# Mutating a minibinder against a bacterial PIN domain-containing protein

The target is a bacterial PIN domain-containing protein.

Target sequence: MFNTVVVDTSVLISSLLGRQGASREILRRCLQGEYNPLISNTLFLEYEDVSKRKRIVDRCSLTSEEIRELLNAFYNVCRWVNIYYLWRPNLVDEGDNFLIELAFAGNANYIITHNIRDFQNAELKFPDLTIIIPEKLLNMR

Starting minibinder sequence: SLFSSPEILARDLVFLDFTEEGIRQKIREFREAGDDENAEVFEQALELYLTGELHQEDQELFEENEEFNQ

The two are predicted to dock like this:
């Protein structure tokens, strides 16, 4: 299955805090090998930052230790992509959107996000990349 | 990567709505890769998962957009 994905931090936050199942199901499918998630150092640092924020930790039904282990499980199944910044001429107009850079460098099929508007020009520049919310991705197959 | 506790892992597996089959598939993957340490932790977590004590329901009722952004 060729479902290479970039999971926006908004989807990670939804999986930790929301009660609807779509964002959590995306994470579960990543852990089960149905999606192949990409990660870069920049995205890793963002995941680490937001998952430790008091507002996030206090609202999650998991403990800090359970969140840590869940993130470690997710990182374990990610493909780590080294982004070489000298290769970013096509991303200058995207305002330094590192998720688009990661998706391009790793040949992702999807960026899964709740913030579709942040990626308005990406599909025009990268026709094989789809920007999509979790619920819609789960319903496509 | 190393998982620290079967109890913590089992709770995460319930949280993510893993099935028993899904957990067994992960165990097989670890064994096939020679990662017997992670396989053993998953096997212990599966045992806890199967007792049913960890299957208390999470709360539902949140709408996605309400929790989305700060």
């Amino acid at each position: 299955m060729f479902n290479t994905v970039v999971v926006d931090t908004s989807v990670l936050i939804s999986s930790l805090l929301g009660r609807q199942g779509a964002s959590r199901e995306i994470l579960r499918r990543c852990l089960q090998g149905e999606y192949n998630p990409l990660i870069s150092n920049t995205l890793f640092l963002e995941y680490e930052d937001v998952s430790k924020r008091k507002r996030i930790v206090d609202r999650c039904s998991l403990t800090s230790e359970e969140i840590r282990e869940l993130l470690n499980a997710f990182y374990n199944v990610c493909r780590w992509v080294n982004i070489y910044y000298l290769w970013r001429p096509n991303l200058v107009d995207e305002g330094d959107n590192f998720l688009i850079e990661l998706a391009f460098a790793g040949n992702a099929n999807y960026i899964i996000t709740h913030n579709i508007r942040d990626f308005q020009n990406a599909e025009l520049k990268f026709p094989d990349l789809t920007i999509i919310i979790p619920e819609k991705l789960l319903n496509m197959r | 990567s190393l998982f620290s506790s079967p109890e913590i892992l089992a709770r995460d597996l319930v949280f993510l709505d893993f099935t028993e089959e899904g957990i067994r598939q992960k165990i097989r993957e670890f064994r096939e890769a020679g990662d017997d340490e992670n396989a053993e932790v998953f096997e212990q977590a599966l045992e806890l998962y199967l007792t049913g004590e960890l299957h208390q329901e999470d709360q539902e009722l949140f709408e996605e957009n309400e929790e989305f952004n700060q």

All structures and binding effects described here are predicted by computation, and none is measured.

## Round 1: Glu64Arg

Does Glu64Arg reduce binding to the target?

Prediction: Yes, it reduces binding. In the starting design, Glu64 of the binder's fourth helix lies near the target's Glu135, another negative charge. Arginine could in principle turn that repulsion into attraction, but the variant cannot be placed reliably on the target, so its contacts offer no explanation. The starting design remains the running best.

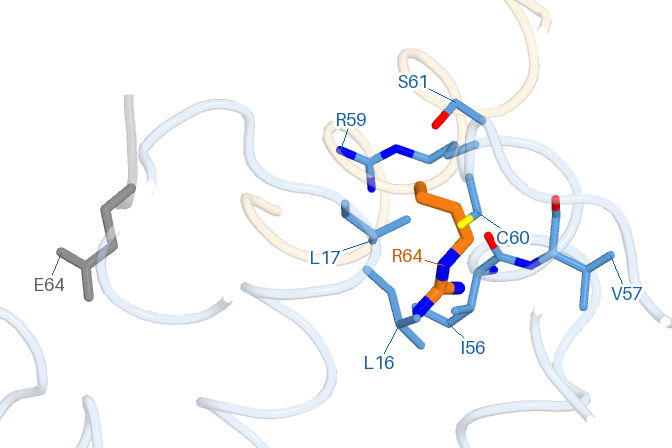
Glu64Arg overlaid on the earlier pose, with the old side chain in gray, the new one in orange and target residues, including Leu17, Arg59 and Ser61, in blue. The close-ups each come from a single predicted structure, whose polar contacts are dashed; the discussion ignores those that don't recur across predictions.

## Round 2: Ser5His

Does binding rise after Ser5His?

Prediction: No, it falls. Ser5 sits in the binder's opening loop and only grazes the target's Glu69. With histidine there, no dependable bound arrangement emerges. Serine often stabilizes the start of a helix, a job that a bulky ring may do less well. The mutation is dropped.

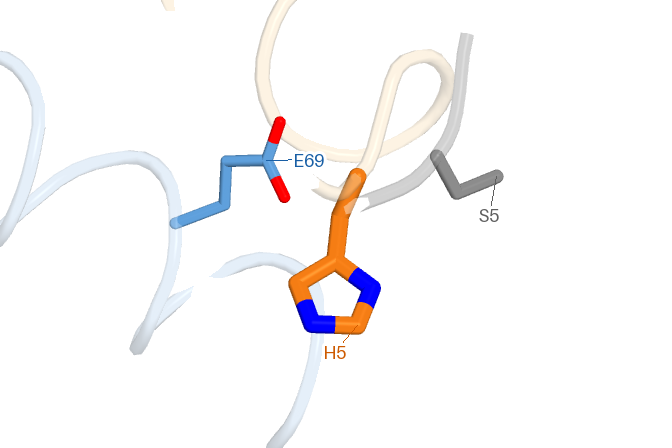
Ser5His overlaid on the earlier pose, beside the target's Glu69.

## Round 3: Asp58Ile

Does the Asp58Ile variant enhance binding to the target?

Prediction: Yes, it enhances binding greatly. Asp58, in the binder's fourth helix, brushes the target's Arg24 and Ser61, whereas isoleucine makes no lasting contact. The binder shifts, and its Phe15 trades the target's Leu70 for Ser15 and Gly18. Its Asp12 loses a hydrogen bond to the backbone of target Leu70 and moves its charge close to target Glu66.

The benefit is probably indirect, perhaps because isoleucine suits the helix better than aspartate does. This variant becomes the running best.

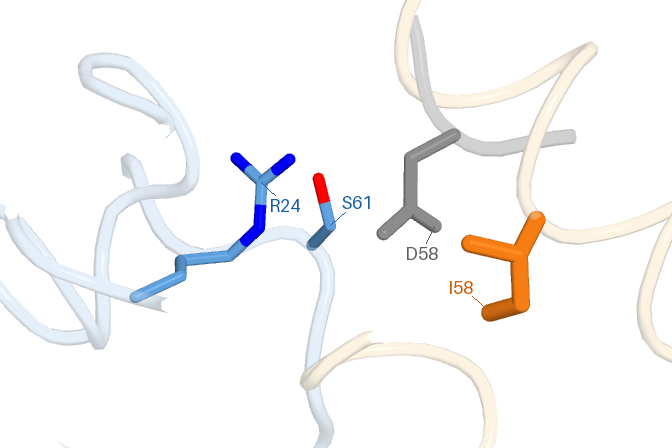
Asp58Ile with the target's Arg24 and Ser61.

## Round 4: Gln25Asn

Does Gln25Asn confer improved recognition of the target?

Prediction: No, recognition worsens sharply. Gln25, in the binder's second helix, just reaches the target's Gln32, and the shorter asparagine holds no consistent contact. The backbone of binder Gly22 also loses its hydrogen bond to Gln32, while that of binder Leu16 gains one to target Arg28. A looser hold on Gln32 may contribute to the drop. Gln25 stays.

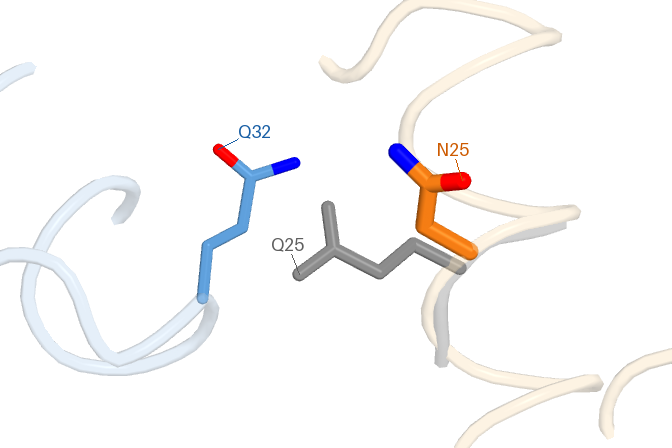
Gln25Asn with the target's Gln32.

## Round 5: Leu2Asp

Does Leu2Asp reduce binding to the target?

Prediction: Yes, it reduces binding. Leu2, in the binder's opening loop, rests against the target's Asn76, which aspartate hardly reaches. The shorter, charged side chain probably covers less of this surface and prefers to stay in water. The running best keeps its leucine.

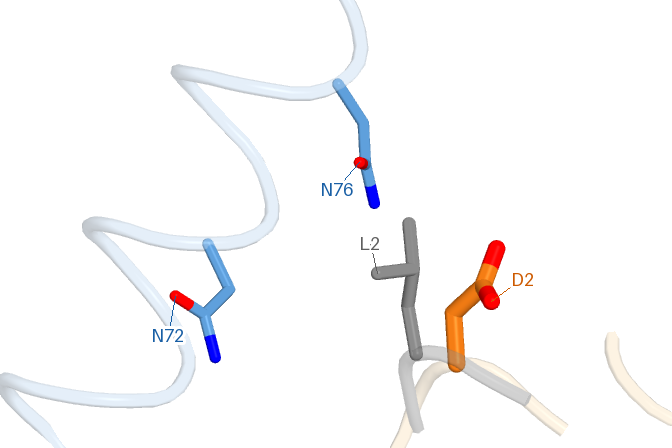
Leu2Asp with the target's Asn72 and Asn76.

## Round 6: Leu16Lys

Does binding rise after Leu16Lys?

Prediction: No, it falls steeply. The binder's Leu16, in the first helix, nestles against the target's Arg24, Leu27 and Leu70. The lysine variant has no well-defined position on the target. A positive charge is likely unwelcome between two leucines and an arginine, and the mutation is discarded.

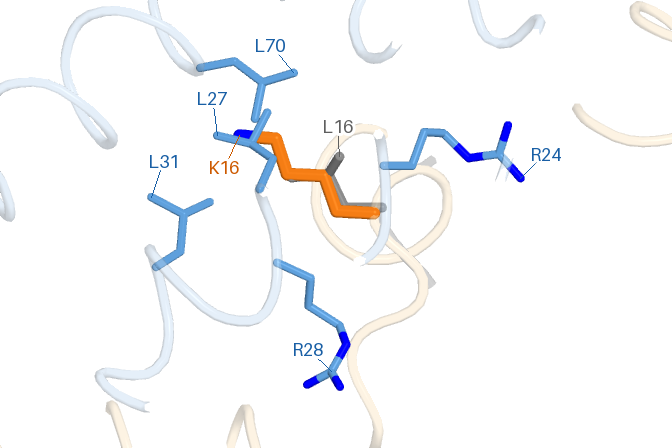
Leu16Lys overlaid on the earlier pose, among target residues including Arg24, Leu27 and Leu70.

## Round 7: Asp12His

Does the Asp12His variant enhance binding to the target?

Prediction: No, it reduces binding greatly. Asp12, in the binder's first helix, touches the target's Glu66 and Leu70, with its charge near both Glu66 and Glu69. Histidine contacts all three plus Leu62, and hydrogen bonds to the Glu66 backbone.

Elsewhere, the binder's Ser4 and Leu16 gain hydrogen bonds to the target's Glu69 and Arg28, respectively. However, binder Leu16 parts from target Leu70, binder Phe18 from target Leu31, and binder Gly22 from target Gln32. Fitting in the ring may cost more than its own contacts repay. The running best is unchanged.

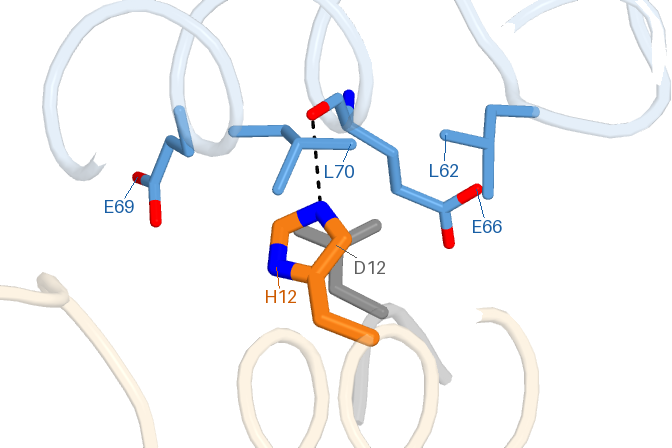
Asp12His with the target's Leu62, Glu66, Glu69 and Leu70.

## Round 8: Phe15Met

Does Phe15Met confer improved recognition of the target?

Prediction: No, recognition becomes much worse. From the binder's first helix, Phe15 lies against the target's Ser15, Leu16, Gly18, Arg24 and Leu62, and its backbone hydrogen bonds to Arg24. The methionine variant yields no trustworthy complex. Although also hydrophobic, a slim, flexible chain probably cannot fill this site as a broad ring does. Phe15 is retained.

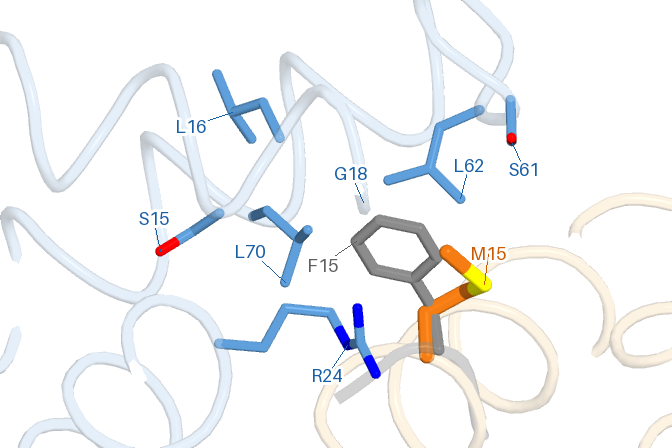
Phe15Met overlaid on the earlier pose, among target residues including Leu16, Arg24 and Leu62.

## Round 9: Arg11Pro

Does Arg11Pro reduce binding to the target?

Prediction: Yes, it reduces binding severely. Arg11, in the binder's first helix, leans on the target's Glu66 and forms a salt bridge with it. With proline, the binder's placement becomes uncertain. Proline both removes the charge and tends to break helices, and either effect could be responsible. Arg11 stays.

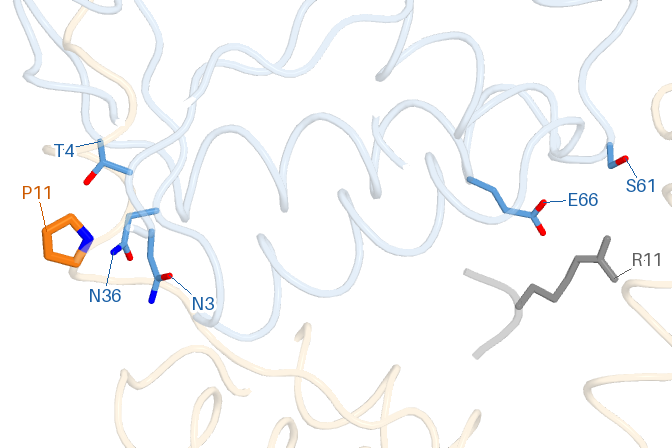
Arg11Pro overlaid on the earlier pose, with target residues including Ser61 and Glu66.

## Round 10: Ser5Asn

Does binding rise after Ser5Asn?

Prediction: No, it falls a long way. The binder's Ser5 has only a glancing contact with the target's Glu69, yet the asparagine variant finds no convincing fit. That contact does little to explain the loss. Since histidine also fares poorly here, the loop may need a small serine to lead into the first helix. The running best keeps it.

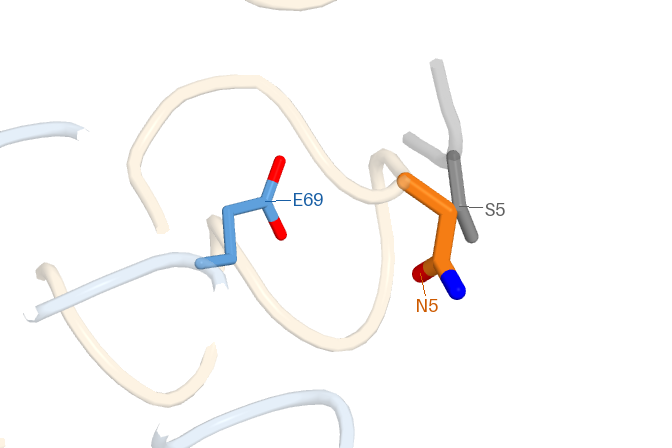
Ser5Asn overlaid on the earlier pose, beside the target's Glu69.

## Round 11: Phe3Ala

Does the Phe3Ala variant enhance binding to the target?

Prediction: No, it reduces binding greatly. Phe3 reaches from the binder's opening loop to cover Glu69 and Ala73 on a target helix. Trimming it to alanine leaves the bound arrangement unresolved, which suggests that the ring anchors this end of the binder. The mutation is set aside.

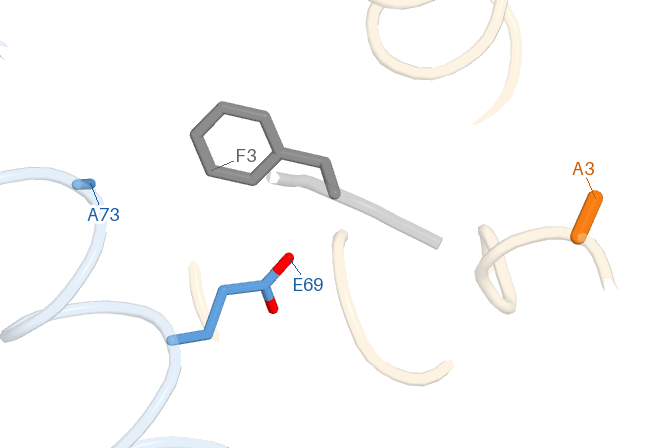
Phe3Ala overlaid on the earlier pose, with the target's Glu69 and Ala73.

## Round 12: Leu16Gly

Does Leu16Gly confer improved recognition of the target?

Prediction: No, recognition worsens sharply. Glycine removes the binder side chain that meets the target's Arg24, Leu27 and Leu70, and no reliable complex results. It may loosen the first helix as well. Together with the lysine result, this points to a need for nonpolar bulk, and the binder keeps Leu16.

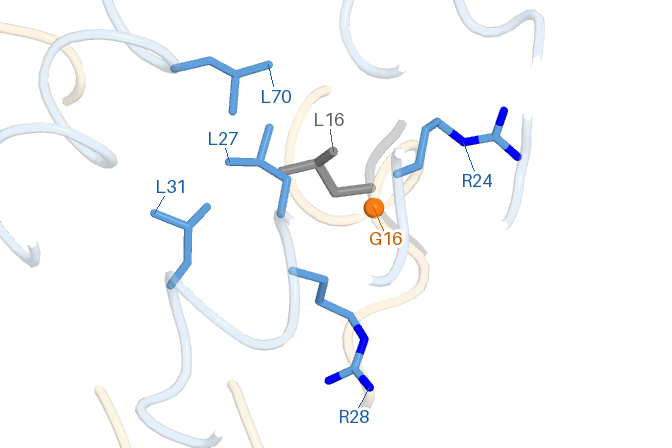
Leu16Gly overlaid on the earlier pose, among target residues including Arg24, Leu27 and Leu70.

## Round 13: Phe15Ile

Does Phe15Ile reduce binding to the target?

Prediction: Yes, by a wide margin. The binder's Phe15 spans a site that includes the target's Leu16, Arg24 and Leu62, while the isoleucine variant has no clear way of docking. As with methionine, hydrophobicity alone seems unable to replace the ring's size and flat shape. Phe15 stays.

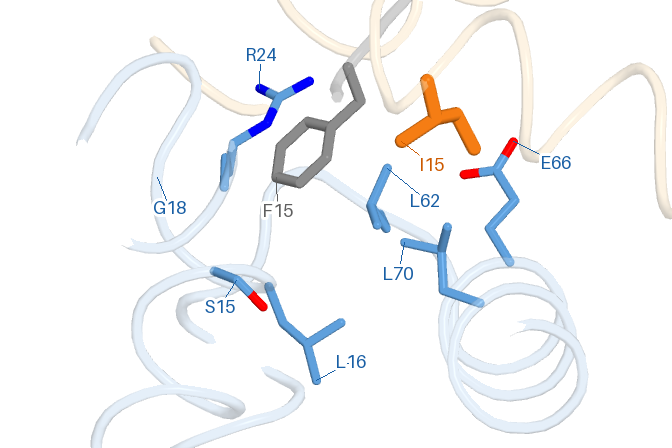
Phe15Ile among target residues including Leu16, Arg24, Leu62 and Leu70.

## Round 14: Phe18Trp

Does binding rise after Phe18Trp?

Prediction: No, it falls steeply. Phe18, in the loop after the binder's first helix, fits against the target's Arg28, Leu31 and Gln32. Tryptophan is aromatic too, but it leaves the binder's position in doubt, possibly because its double ring is too large for the site. The running best keeps Phe18.

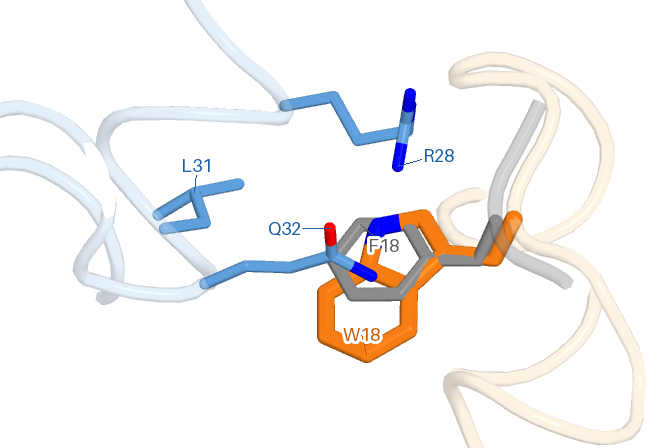
Phe18Trp with the target's Arg28, Leu31 and Gln32.

## Round 15: Asn65Phe

Does the Asn65Phe variant enhance binding to the target?

Prediction: No, it reduces binding greatly. Asn65, in the binder's fourth helix, skims the target's Leu17. Phenylalanine settles against the target's Gly18 and Ser61, while binder Gly22 loses its backbone hydrogen bond to target Gln32. A large nonpolar ring may suit these loops poorly, though the contacts do not fully explain so large a drop. Asn65 is retained.

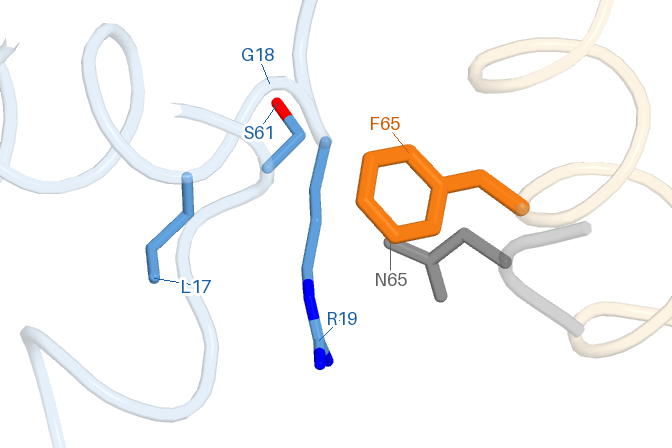
Asn65Phe with the target's Leu17, Gly18, Arg19 and Ser61.

## Round 16: Leu61Asn

Does Leu61Asn confer improved recognition of the target?

Prediction: No, recognition becomes much worse. Leu61, in the binder's fourth helix, sits against the target's Ser61, and the asparagine variant cannot be positioned with any certainty. Asparagine is polar and a poorer helix former, so it may weaken both the contact and the helix behind it. The mutation is dropped.

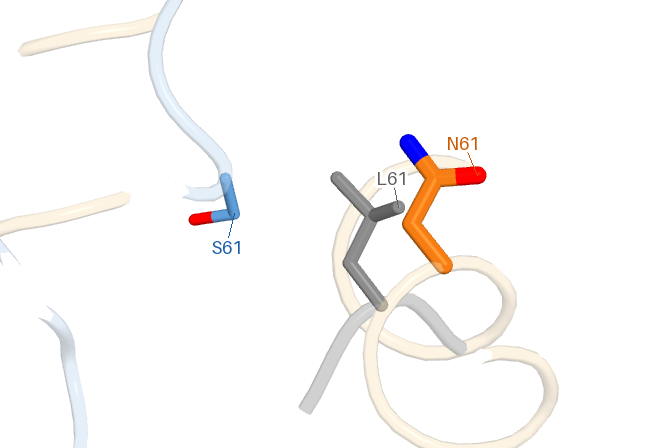
Leu61Asn with the target's Ser61.

## Round 17: Phe62Glu

Does Phe62Glu reduce binding to the target?

Prediction: No, it increases binding. Phe62, in the binder's fourth helix, lies against the target's Gly18 and Arg24. Glutamate instead forms a salt bridge with Arg24, hydrogen bonds to target Ser61 and touches target Arg19. An acid plausibly complements these arginines better than a ring does.

Binder Asn65 also gains a hydrogen bond to the backbone of target Arg59. Binder Phe15 exchanges the target's Ser15 and Gly18 for Cys60 and Leu70, and loses its backbone hydrogen bond to Arg24. Phe62Glu joins Asp58Ile in the running best.

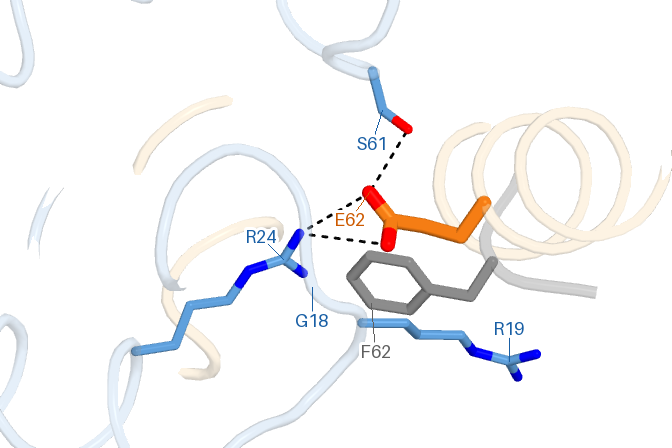
Phe62Glu with the target's Gly18, Arg19, Arg24 and Ser61.

## Round 18: Asp12Ile

Does binding rise after Asp12Ile?

Prediction: Yes, it rises. The binder's Asp12 holds a negative charge near the target's Glu66 and Glu69. Isoleucine removes that charge and fits against target Glu69 and Leu70. Binder Ser4 gains hydrogen bonds to Glu69, and binder Arg11 gains one to the backbone of target Ser61. In exchange, the binder's Leu2, Leu9 and Phe15 lose contacts with the target's Asn72, Glu69 and Leu70, respectively.

Histidine also removes the negative charge yet does far worse, so isoleucine's nonpolar character and shape probably matter too. The mutation is carried forward.

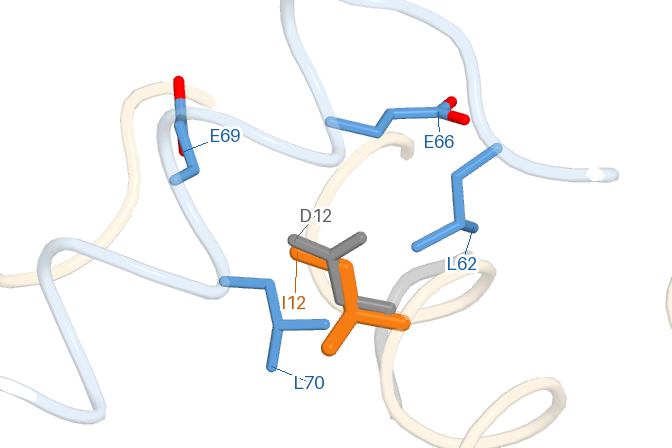
Asp12Ile with the target's Leu62, Glu66, Glu69 and Leu70.

## Asp12Ile + Asp58Ile + Phe62Glu

The best design overall carries Asp12Ile + Asp58Ile + Phe62Glu. It is predicted to bind far better than the starting design, and its interface is modelled with confidence.

Final sequence: SLFSSPEILARILVFLDFTEEGIRQKIREFREAGDDENAEVFEQALELYLTGELHQEIQELEEENEEFNQ

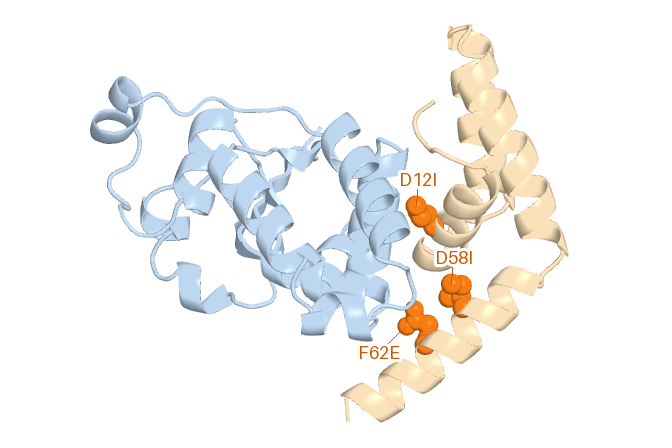
The whole final complex, with the target in pale blue, the binder in pale orange and the mutated side chains as orange spheres.

## What this target wants from a binder

The predictions favor a closely fitted hydrophobic face on and around the binder's first helix. Phe3 covers target Glu69 and Ala73, Ile12 and Leu16 meet target Leu70, Phe15 sits among target Leu16, Arg24 and Leu62, and Phe18 lies against target Arg28, Leu31 and Gln32. Phenylalanine outperforms every alternative tried at binder positions 3, 15 and 18.

Around that face, they favor complementary charges, with binder Arg11 opposite target Glu66 and binder Glu62 opposite target Arg24. The fourth helix does best with a nonpolar Leu61 and a small, polar Asn65 beside the target's Arg59 to Ser61 stretch. The binder's Leu2, Ser5, Gln25 and Ile58 are also preferred, despite little or no direct contact.

The predictions argue against an acid or histidine at binder position 12, a positive charge or missing side chain at 16, proline at 11, larger residues at 5, and bulkier side chains at 18 or 65.